# A nanobody against L-dopachrome isomerase

The target is L-dopachrome isomerase from Panagrolaimidae: MPVVVFSTDRQLPKEFDQKFVEFLGKTLNKPPENIFVKINDNQRLTLGGTQSPQGTAILEIKAVGIFNPVSNAEFSQKISEHLSEEIQIPPQRILIEFIDLNPSFVGKAGTTIEKLLSRQ

The starting nanobody, numbered sequentially along its chain: EVQLVESGGGTVQPGGSLRLSCEVSGTSFKILYMGWDRQAPGKQRELVATINVKGIINYADSVKGRFAISRDKDKNTVYLEMNNLKPEDTAVYYCDVLAADRPRKEFIESWGQGTQVTVSS

Predicted complex (target, then binder):
Amino acid sequence: MPVVVFSTDRQLPKEFDQKFVEFLGKTLNKPPENIFVKINDNQRLTLGGTQSPQGTAILEIKAVGIFNPVSNAEFSQKISEHLSEEIQIPPQRILIEFIDLNPSFVGKAGTTIEKLLSRQ
Amino acid sequence: EVQLVESGGGTVQPGGSLRLSCEVSGTSFKILYMGWDRQAPGKQRELVATINVKGIINYADSVKGRFAISRDKDKNTVYLEMNNLKPEDTAVYYCDVLAADRPRKEFIESWGQGTQVTVSS
């Protein structure tokens, strides 16, 4: 159950959301219907105090049990490639935080992810 | 190594038109987008336009409606049609490309040497 917060100073077309969720599903190997996405477009973002007309992006990707140094390098490459191709943000202006979640510290459906997983 | 060759610059009167082209050559790579920047004397380099392989385009506000970027779908060539040129469009125009080197998990950003565009009355 990934939770993704995507912030950018670019204005994103509405069609971006569906493409992004499908891309995240393939990249993270998770069902797209189980991916929560928060999109903050038109944000004031700087790198080193400067803005760029090509844009800037900060992503927080939170998930249970899929992050390690090897997979994170692959995720970073694939996500940066996707964003550069789709919306022309240069990779040097894309920052990605990978956050490993403890399933007992994540609430969903009135309970925790840990309890939901133990019912299987 | 990626190499870029710009052409088509020159001197025109205000209201005139020019067409710039840029050919990209080098090792095999996946092009993510191509584009044009410009730098006027005493000013910072600024974005003019970008285009990705699917034809999605981004323009600087100062050139919207006057400039048109396009690419040759069969070649790694990008064009900039510049119409209704104004003195403030005078600059060196640089072609750029962003590509992915997937085997090395690296990105390659390259610029050409630039081509001069001068708009004088």

Every structure and effect described here is a computed prediction, not a measurement.

## CDR3 and the target's Glu81

The first step is Arg102His, in the binder's CDR3, where the arginine forms a salt bridge with the target's helical Glu81. Predicted binding is stronger, and this design becomes the baseline. His102 hydrogen-bonds to Glu81 and rests against it, while the binder's Lys105 stops packing against the target's Glu74. A compact ring may suit this glutamate better than a long, flexible cation.

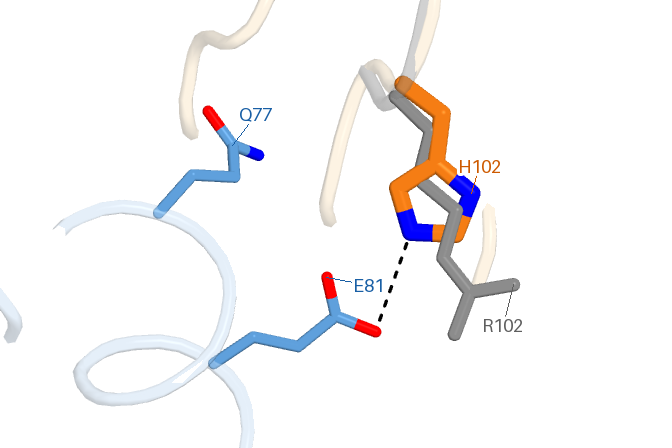
Arg102His beside the target's Gln77 and Glu81, with the old side chain gray, the new one orange and target residues blue. Throughout, dashed lines are the polar contacts of just the one model drawn; the text counts only contacts that most of the models share.

## CDR1 and its neighbors

The next step combines Tyr33Val in CDR1 with Leu98Tyr in CDR3. Tyr33 hydrogen-bonds to the target's Gln54 and lies against Ser84 and Gln88; Leu98 touches the target's Pro91. The variant ranks far lower, with no reliable binding arrangement. Valine may leave a gap, or tyrosine may crowd the proline, but the effects cannot be separated.

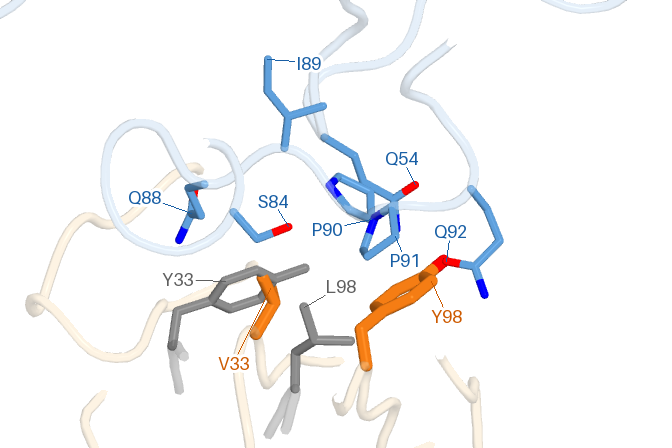
Tyr33Val and Leu98Tyr, with target residues including Gln54, Ser84, Gln88 and Pro91.

Leu32Lys and Tyr33Asn follow, replacing the same tyrosine and a leucine that lies against the target's Glu81 and Glu85. Predicted binding is much weaker, and the placement is uncertain. Although lysine could complement the glutamates, losing two broad packing surfaces may outweigh any attraction.

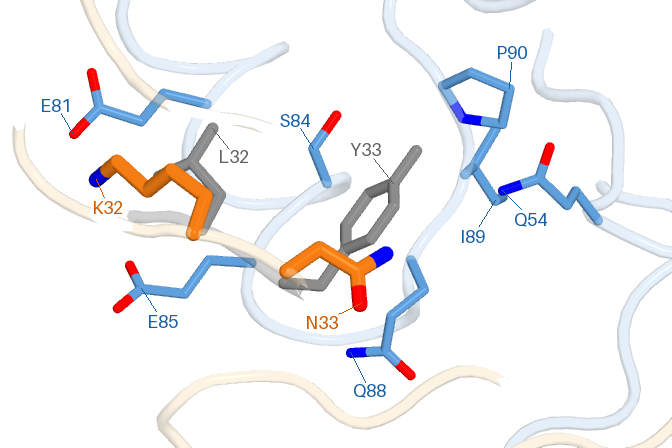
Leu32Lys and Tyr33Asn laid onto the earlier pose, near the target's Gln54, Glu81, Glu85 and Gln88.

## CDR2 at the end of the helix

Lys54Tyr replaces a binder lysine that forms a salt bridge with the target's Glu86 but also sits near the like-charged Lys19. The design ranks far lower and has no dependable pose. In this background, the salt bridge is apparently worth more than relief from the repulsion.

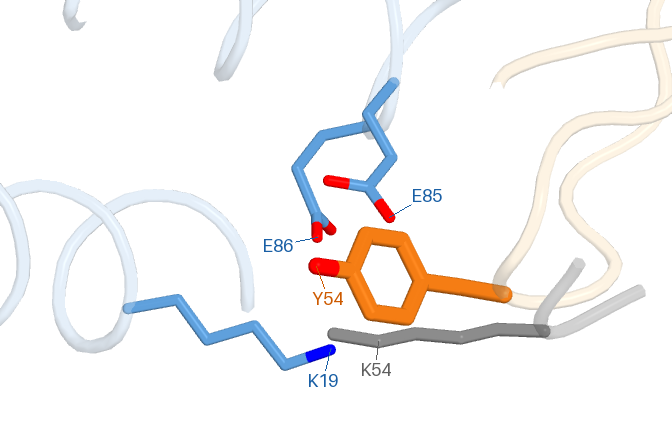
Lys54Tyr laid onto the earlier pose, beside the target's Lys19, Glu85 and Glu86.

Thr50His and Ile56Thr in CDR2 come with Lys105Gln in CDR3. Thr50 rests on the target's Gln88, Ile56 grazes Glu86 and Gln88, and Lys105 forms a salt bridge with Glu74 in the baseline. Predicted binding is essentially unchanged, so the baseline stays. His50 keeps the Gln88 contact and adds packing and a hydrogen bond to the target's Gln54, while Thr56 and Gln105 make only glancing contact. The gain may offset the lost salt bridge, or neither may matter much.

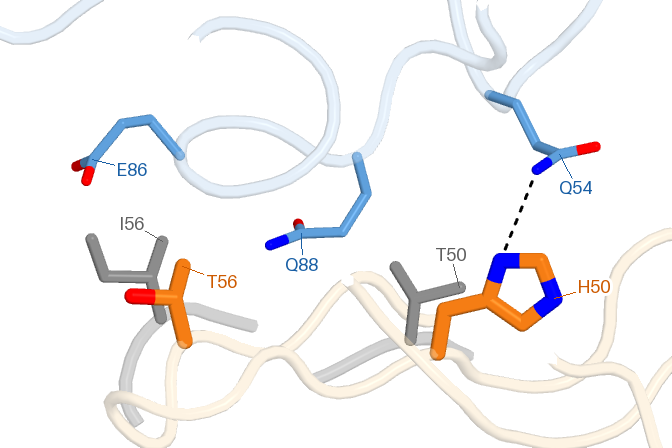
Thr50His and Ile56Thr near the target's Gln54, Glu86 and Gln88.

## CDR3 between the helix and Pro91

Phe107Val changes a binder ring that spans the target's Gln77, Ser80, Glu81 and Pro91. Predicted binding is far weaker, and no convincing complex emerges. Valine is hydrophobic but probably too short to reach both helix and proline.

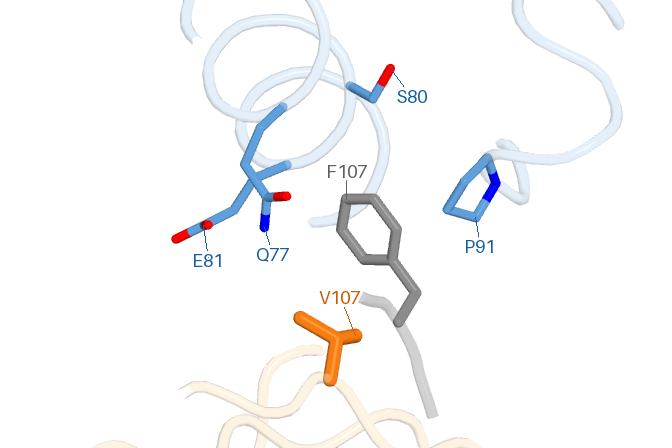
Phe107Val laid onto the earlier pose, among the target's Gln77, Ser80, Glu81 and Pro91.

Phe107His puts a different ring in place of that same bridging phenylalanine. It too ranks much lower, with its position on the target unresolved. Together, these single changes suggest that the site needs a side chain both large and nonpolar.

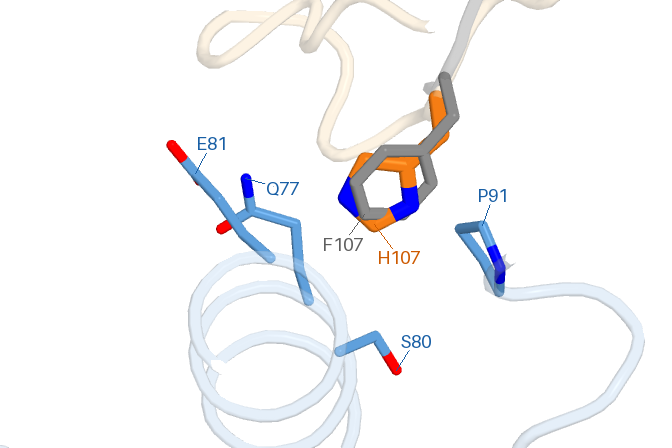
Phe107His with the target's Gln77, Ser80, Glu81 and Pro91.

## Along the helix and the adjoining loops

Lys54Tyr returns, now with Ile56Asn and Ala100Phe. In the baseline, Lys54 pairs with the target's Glu86, Ile56 skims Glu86 and Gln88, and Ala100 only brushes Glu81. Predicted binding is stronger, and all three changes enter the baseline.

Tyr54 lies against the target's Glu85, Phe100 covers Gln77 and Glu81, and Asn56 remains peripheral. The binder's Asn52 gains a hydrogen bond to the Glu86 backbone. Meanwhile, the binder's Tyr33 and Leu47 lose their hydrogen bond and packing, respectively, with the target's Gln54, and His102 stops packing against Glu81. The new rings plausibly profit from the methylene groups of the helix's polar side chains. Since Lys54Tyr alone ranks far lower, its effect evidently depends on one or both companions.

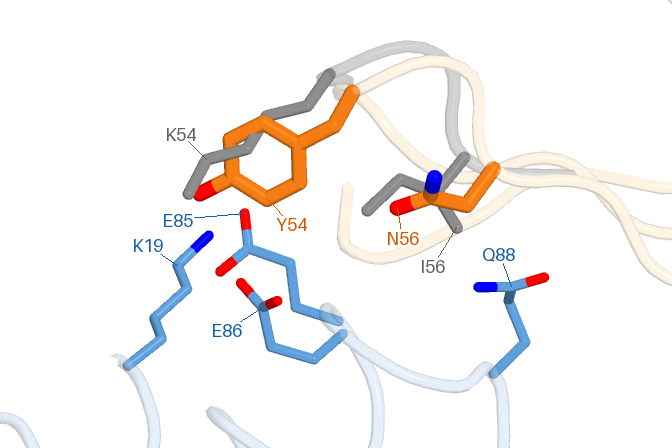
Lys54Tyr and Ile56Asn near the target's Lys19, Glu85, Glu86 and Gln88.

Val53Thr and Asn58Arg alter two CDR2 residues: the valine touches the target's Glu85, and the asparagine hydrogen-bonds to the backbone of Pro53. The design ranks about level with the baseline and is not carried forward. Thr53 hydrogen-bonds to Glu85, while Arg58 lies against the target's Arg10, bringing like charges together. The binder's Glu109 gains a hydrogen bond to Gln92, and its Lys30 loses a salt bridge with Glu81. These gains and costs may cancel.

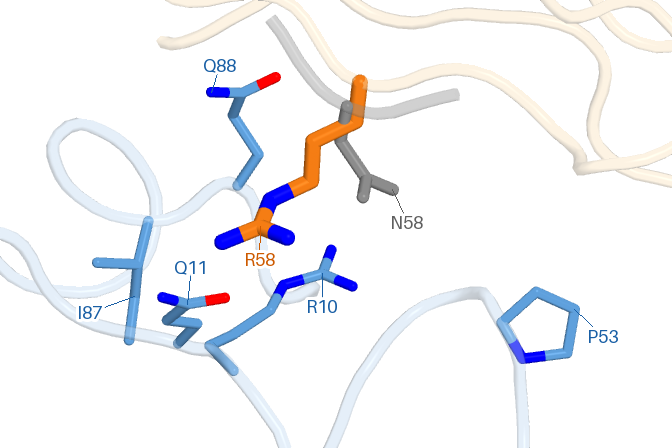
Asn58Arg with target residues including Arg10, Pro53 and Gln88.

The following step makes three CDR3 changes: Leu98Asn, His102Tyr and Phe107Leu. The old residues respectively touch the target's Pro91, hydrogen-bond to Glu81, and span Ser80, Glu81 and Pro91. Predicted binding is much weaker, with no trustworthy pose. Reduced nonpolar cover over Pro91 is a plausible cause, though the larger ring at position 102 may contribute.

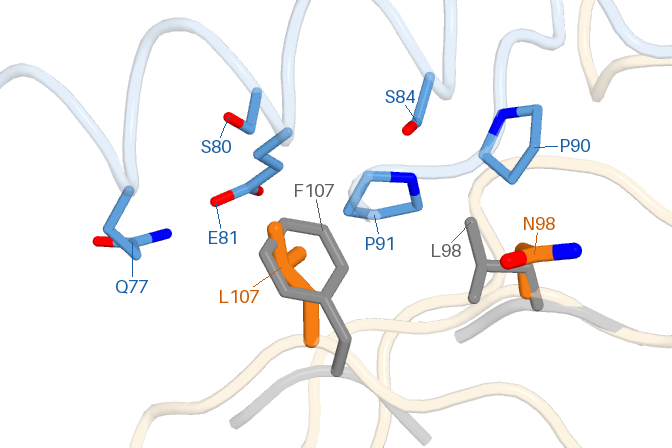
Phe107Leu and Leu98Asn near target residues including Ser80, Glu81 and Pro91.

Asn56Gln is paired with Phe107Lys, changing a residue at the fringe of the target's Glu86 and Gln88 and, again, the ring between helix and proline. The variant ranks far lower and cannot be placed reliably. Given the earlier single changes, loss of the phenylalanine is the likelier cause, despite lysine's potential attraction to Glu81.

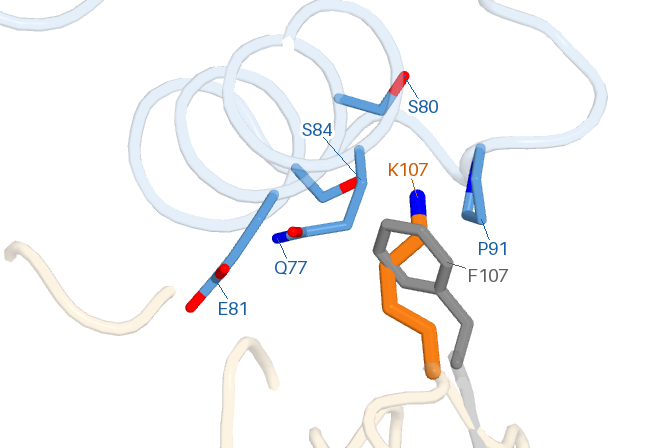
Phe107Lys laid onto the earlier pose, near the target's Ser80, Glu81 and Pro91.

## Around the target's Gln88

Tyr33Phe, Ile51Val and Phe100Leu are each chemically modest. Tyr33 lies against the target's Ser84 and Gln88, Ile51 grazes Gln88, and Phe100 covers Gln77 and Glu81. Predicted binding is far weaker. Phe33 keeps the tyrosine's packing and adds Pro90, but Val51 makes no consistent contact, Leu100 reaches only Glu81, and the binder's His102 loses its hydrogen bond. Thinner coverage of the helix may be responsible, although the missing tyrosine hydroxyl cannot be excluded.

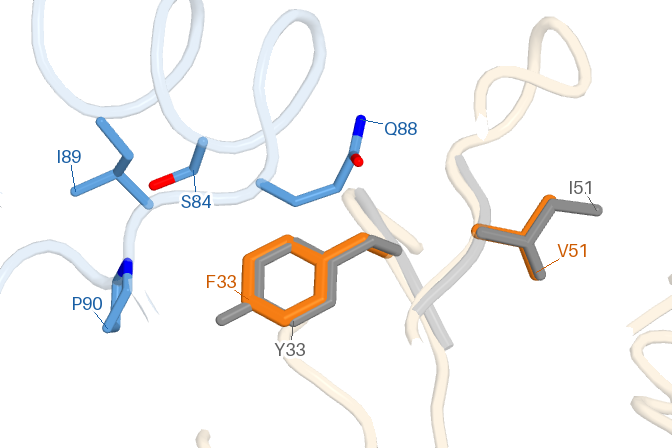
Tyr33Phe and Ile51Val near the target's Ser84, Gln88, Ile89 and Pro90.

Ile57Thr in CDR2 and Glu109Arg in CDR3 replace residues that only skim the target's Gln88 and Gln92, respectively. The design ranks higher and becomes the baseline. Thr57 still just brushes Gln88, and Arg109 grazes Pro90, so their own contacts explain little. The benefit may be indirect: the binder's Asn58 gives up the Pro53 backbone, hydrogen-bonds to the target's Arg10 and Gln88, and rests against Arg10.

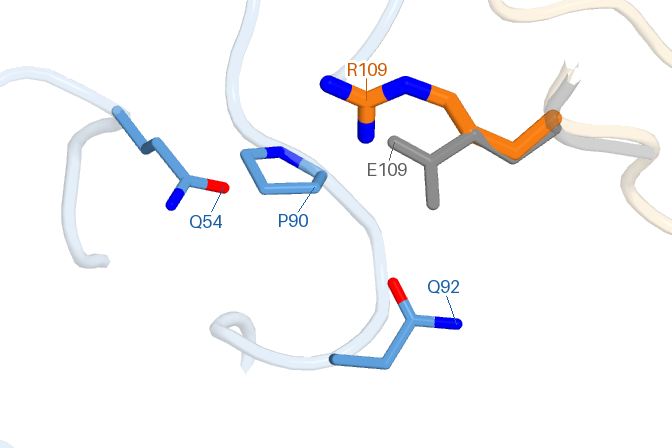
Glu109Arg near the target's Gln54, Pro90 and Gln92.

Next come Tyr54Lys, Asn56Gln and Lys105His. Tyr54 lies on the target's Glu85, Asn56 skims Glu86 and Gln88, and Lys105 brushes Gln77. Predicted binding is weaker. Lys54 regains both the Glu86 salt bridge and its proximity to the target's Lys19, while Gln56 and His105 stay marginal. Tyrosine may suit this background better, though the accompanying changes leave that uncertain.

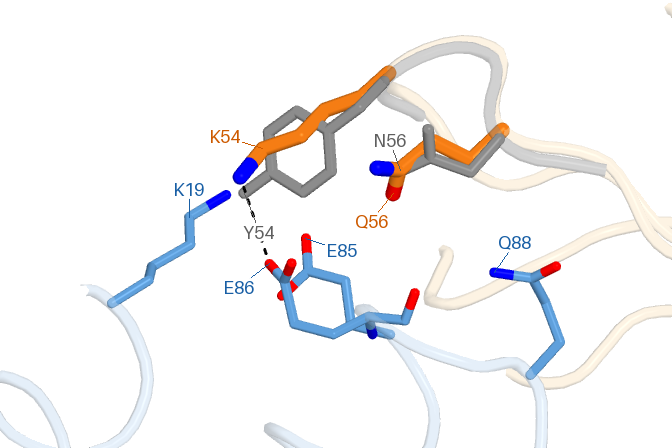
Tyr54Lys and Asn56Gln near the target's Lys19, Glu85, Glu86 and Gln88.

Tyr33Arg, Asn58Tyr and Phe100Tyr together replace the ring on the target's Ser84 and Gln88, the amide bonded to Arg10 and Gln88, and the ring on Gln77 and Glu81. The variant ranks much lower, without a credible pose. Disturbed packing or lost hydrogen bonds could be responsible, and no single change can be blamed.

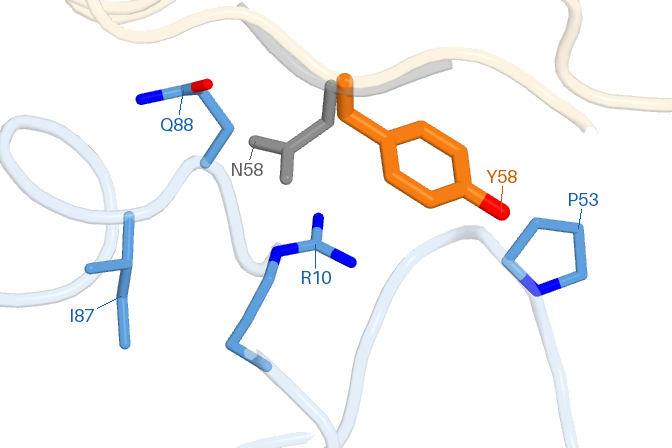
Asn58Tyr laid onto the earlier pose, near the target's Arg10, Pro53, Ile87 and Gln88.

## The whole interface

The best design carries Lys54Tyr, Ile56Asn, Ile57Thr, Ala100Phe, Arg102His and Glu109Arg. Its interface is confidently modelled, and its predicted binding is far stronger than that of the starting nanobody.

Its sequence is: EVQLVESGGGTVQPGGSLRLSCEVSGTSFKILYMGWDRQAPGKQRELVATINVYGNTNYADSVKGRFAISRDKDKNTVYLEMNNLKPEDTAVYYCDVLAFDHPRKEFIRSWGQGTQVTVSS

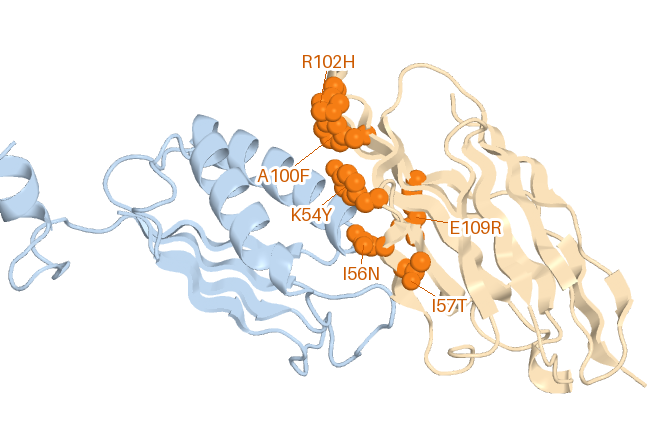
The final complex, with the target pale blue, the binder pale orange and side chains that differ from the start as orange spheres.

The predictions favor broad packing along the target's acidic helix from Gln77 to Glu86 and the following loop through Pro91. The clearest preference is for phenylalanine at binder position 107, spanning Ser80, Glu81 and Pro91. With less direct evidence, they favor the binder's Leu98 on Pro91, Leu32 along the helix, Tyr33 on Ser84 and Gln88, and Phe100 on Gln77 and Glu81. Tyr54 on Glu85 is favored only in combination with Asn56 and Phe100.

Polar partners complete the modelled interface. The binder's Lys30 pairs with Glu81 and Glu85, and histidine is preferred to arginine at position 102. Small amides at binder positions 52 and 58 hydrogen-bond, respectively, to the Glu85 and Glu86 backbone and to Arg10 and Gln88.

The predictions argue against making position 107 smaller or more polar, and against trading packing side chains for positive charges simply because the helix is acidic. They also caution against judging a change apart from its companions.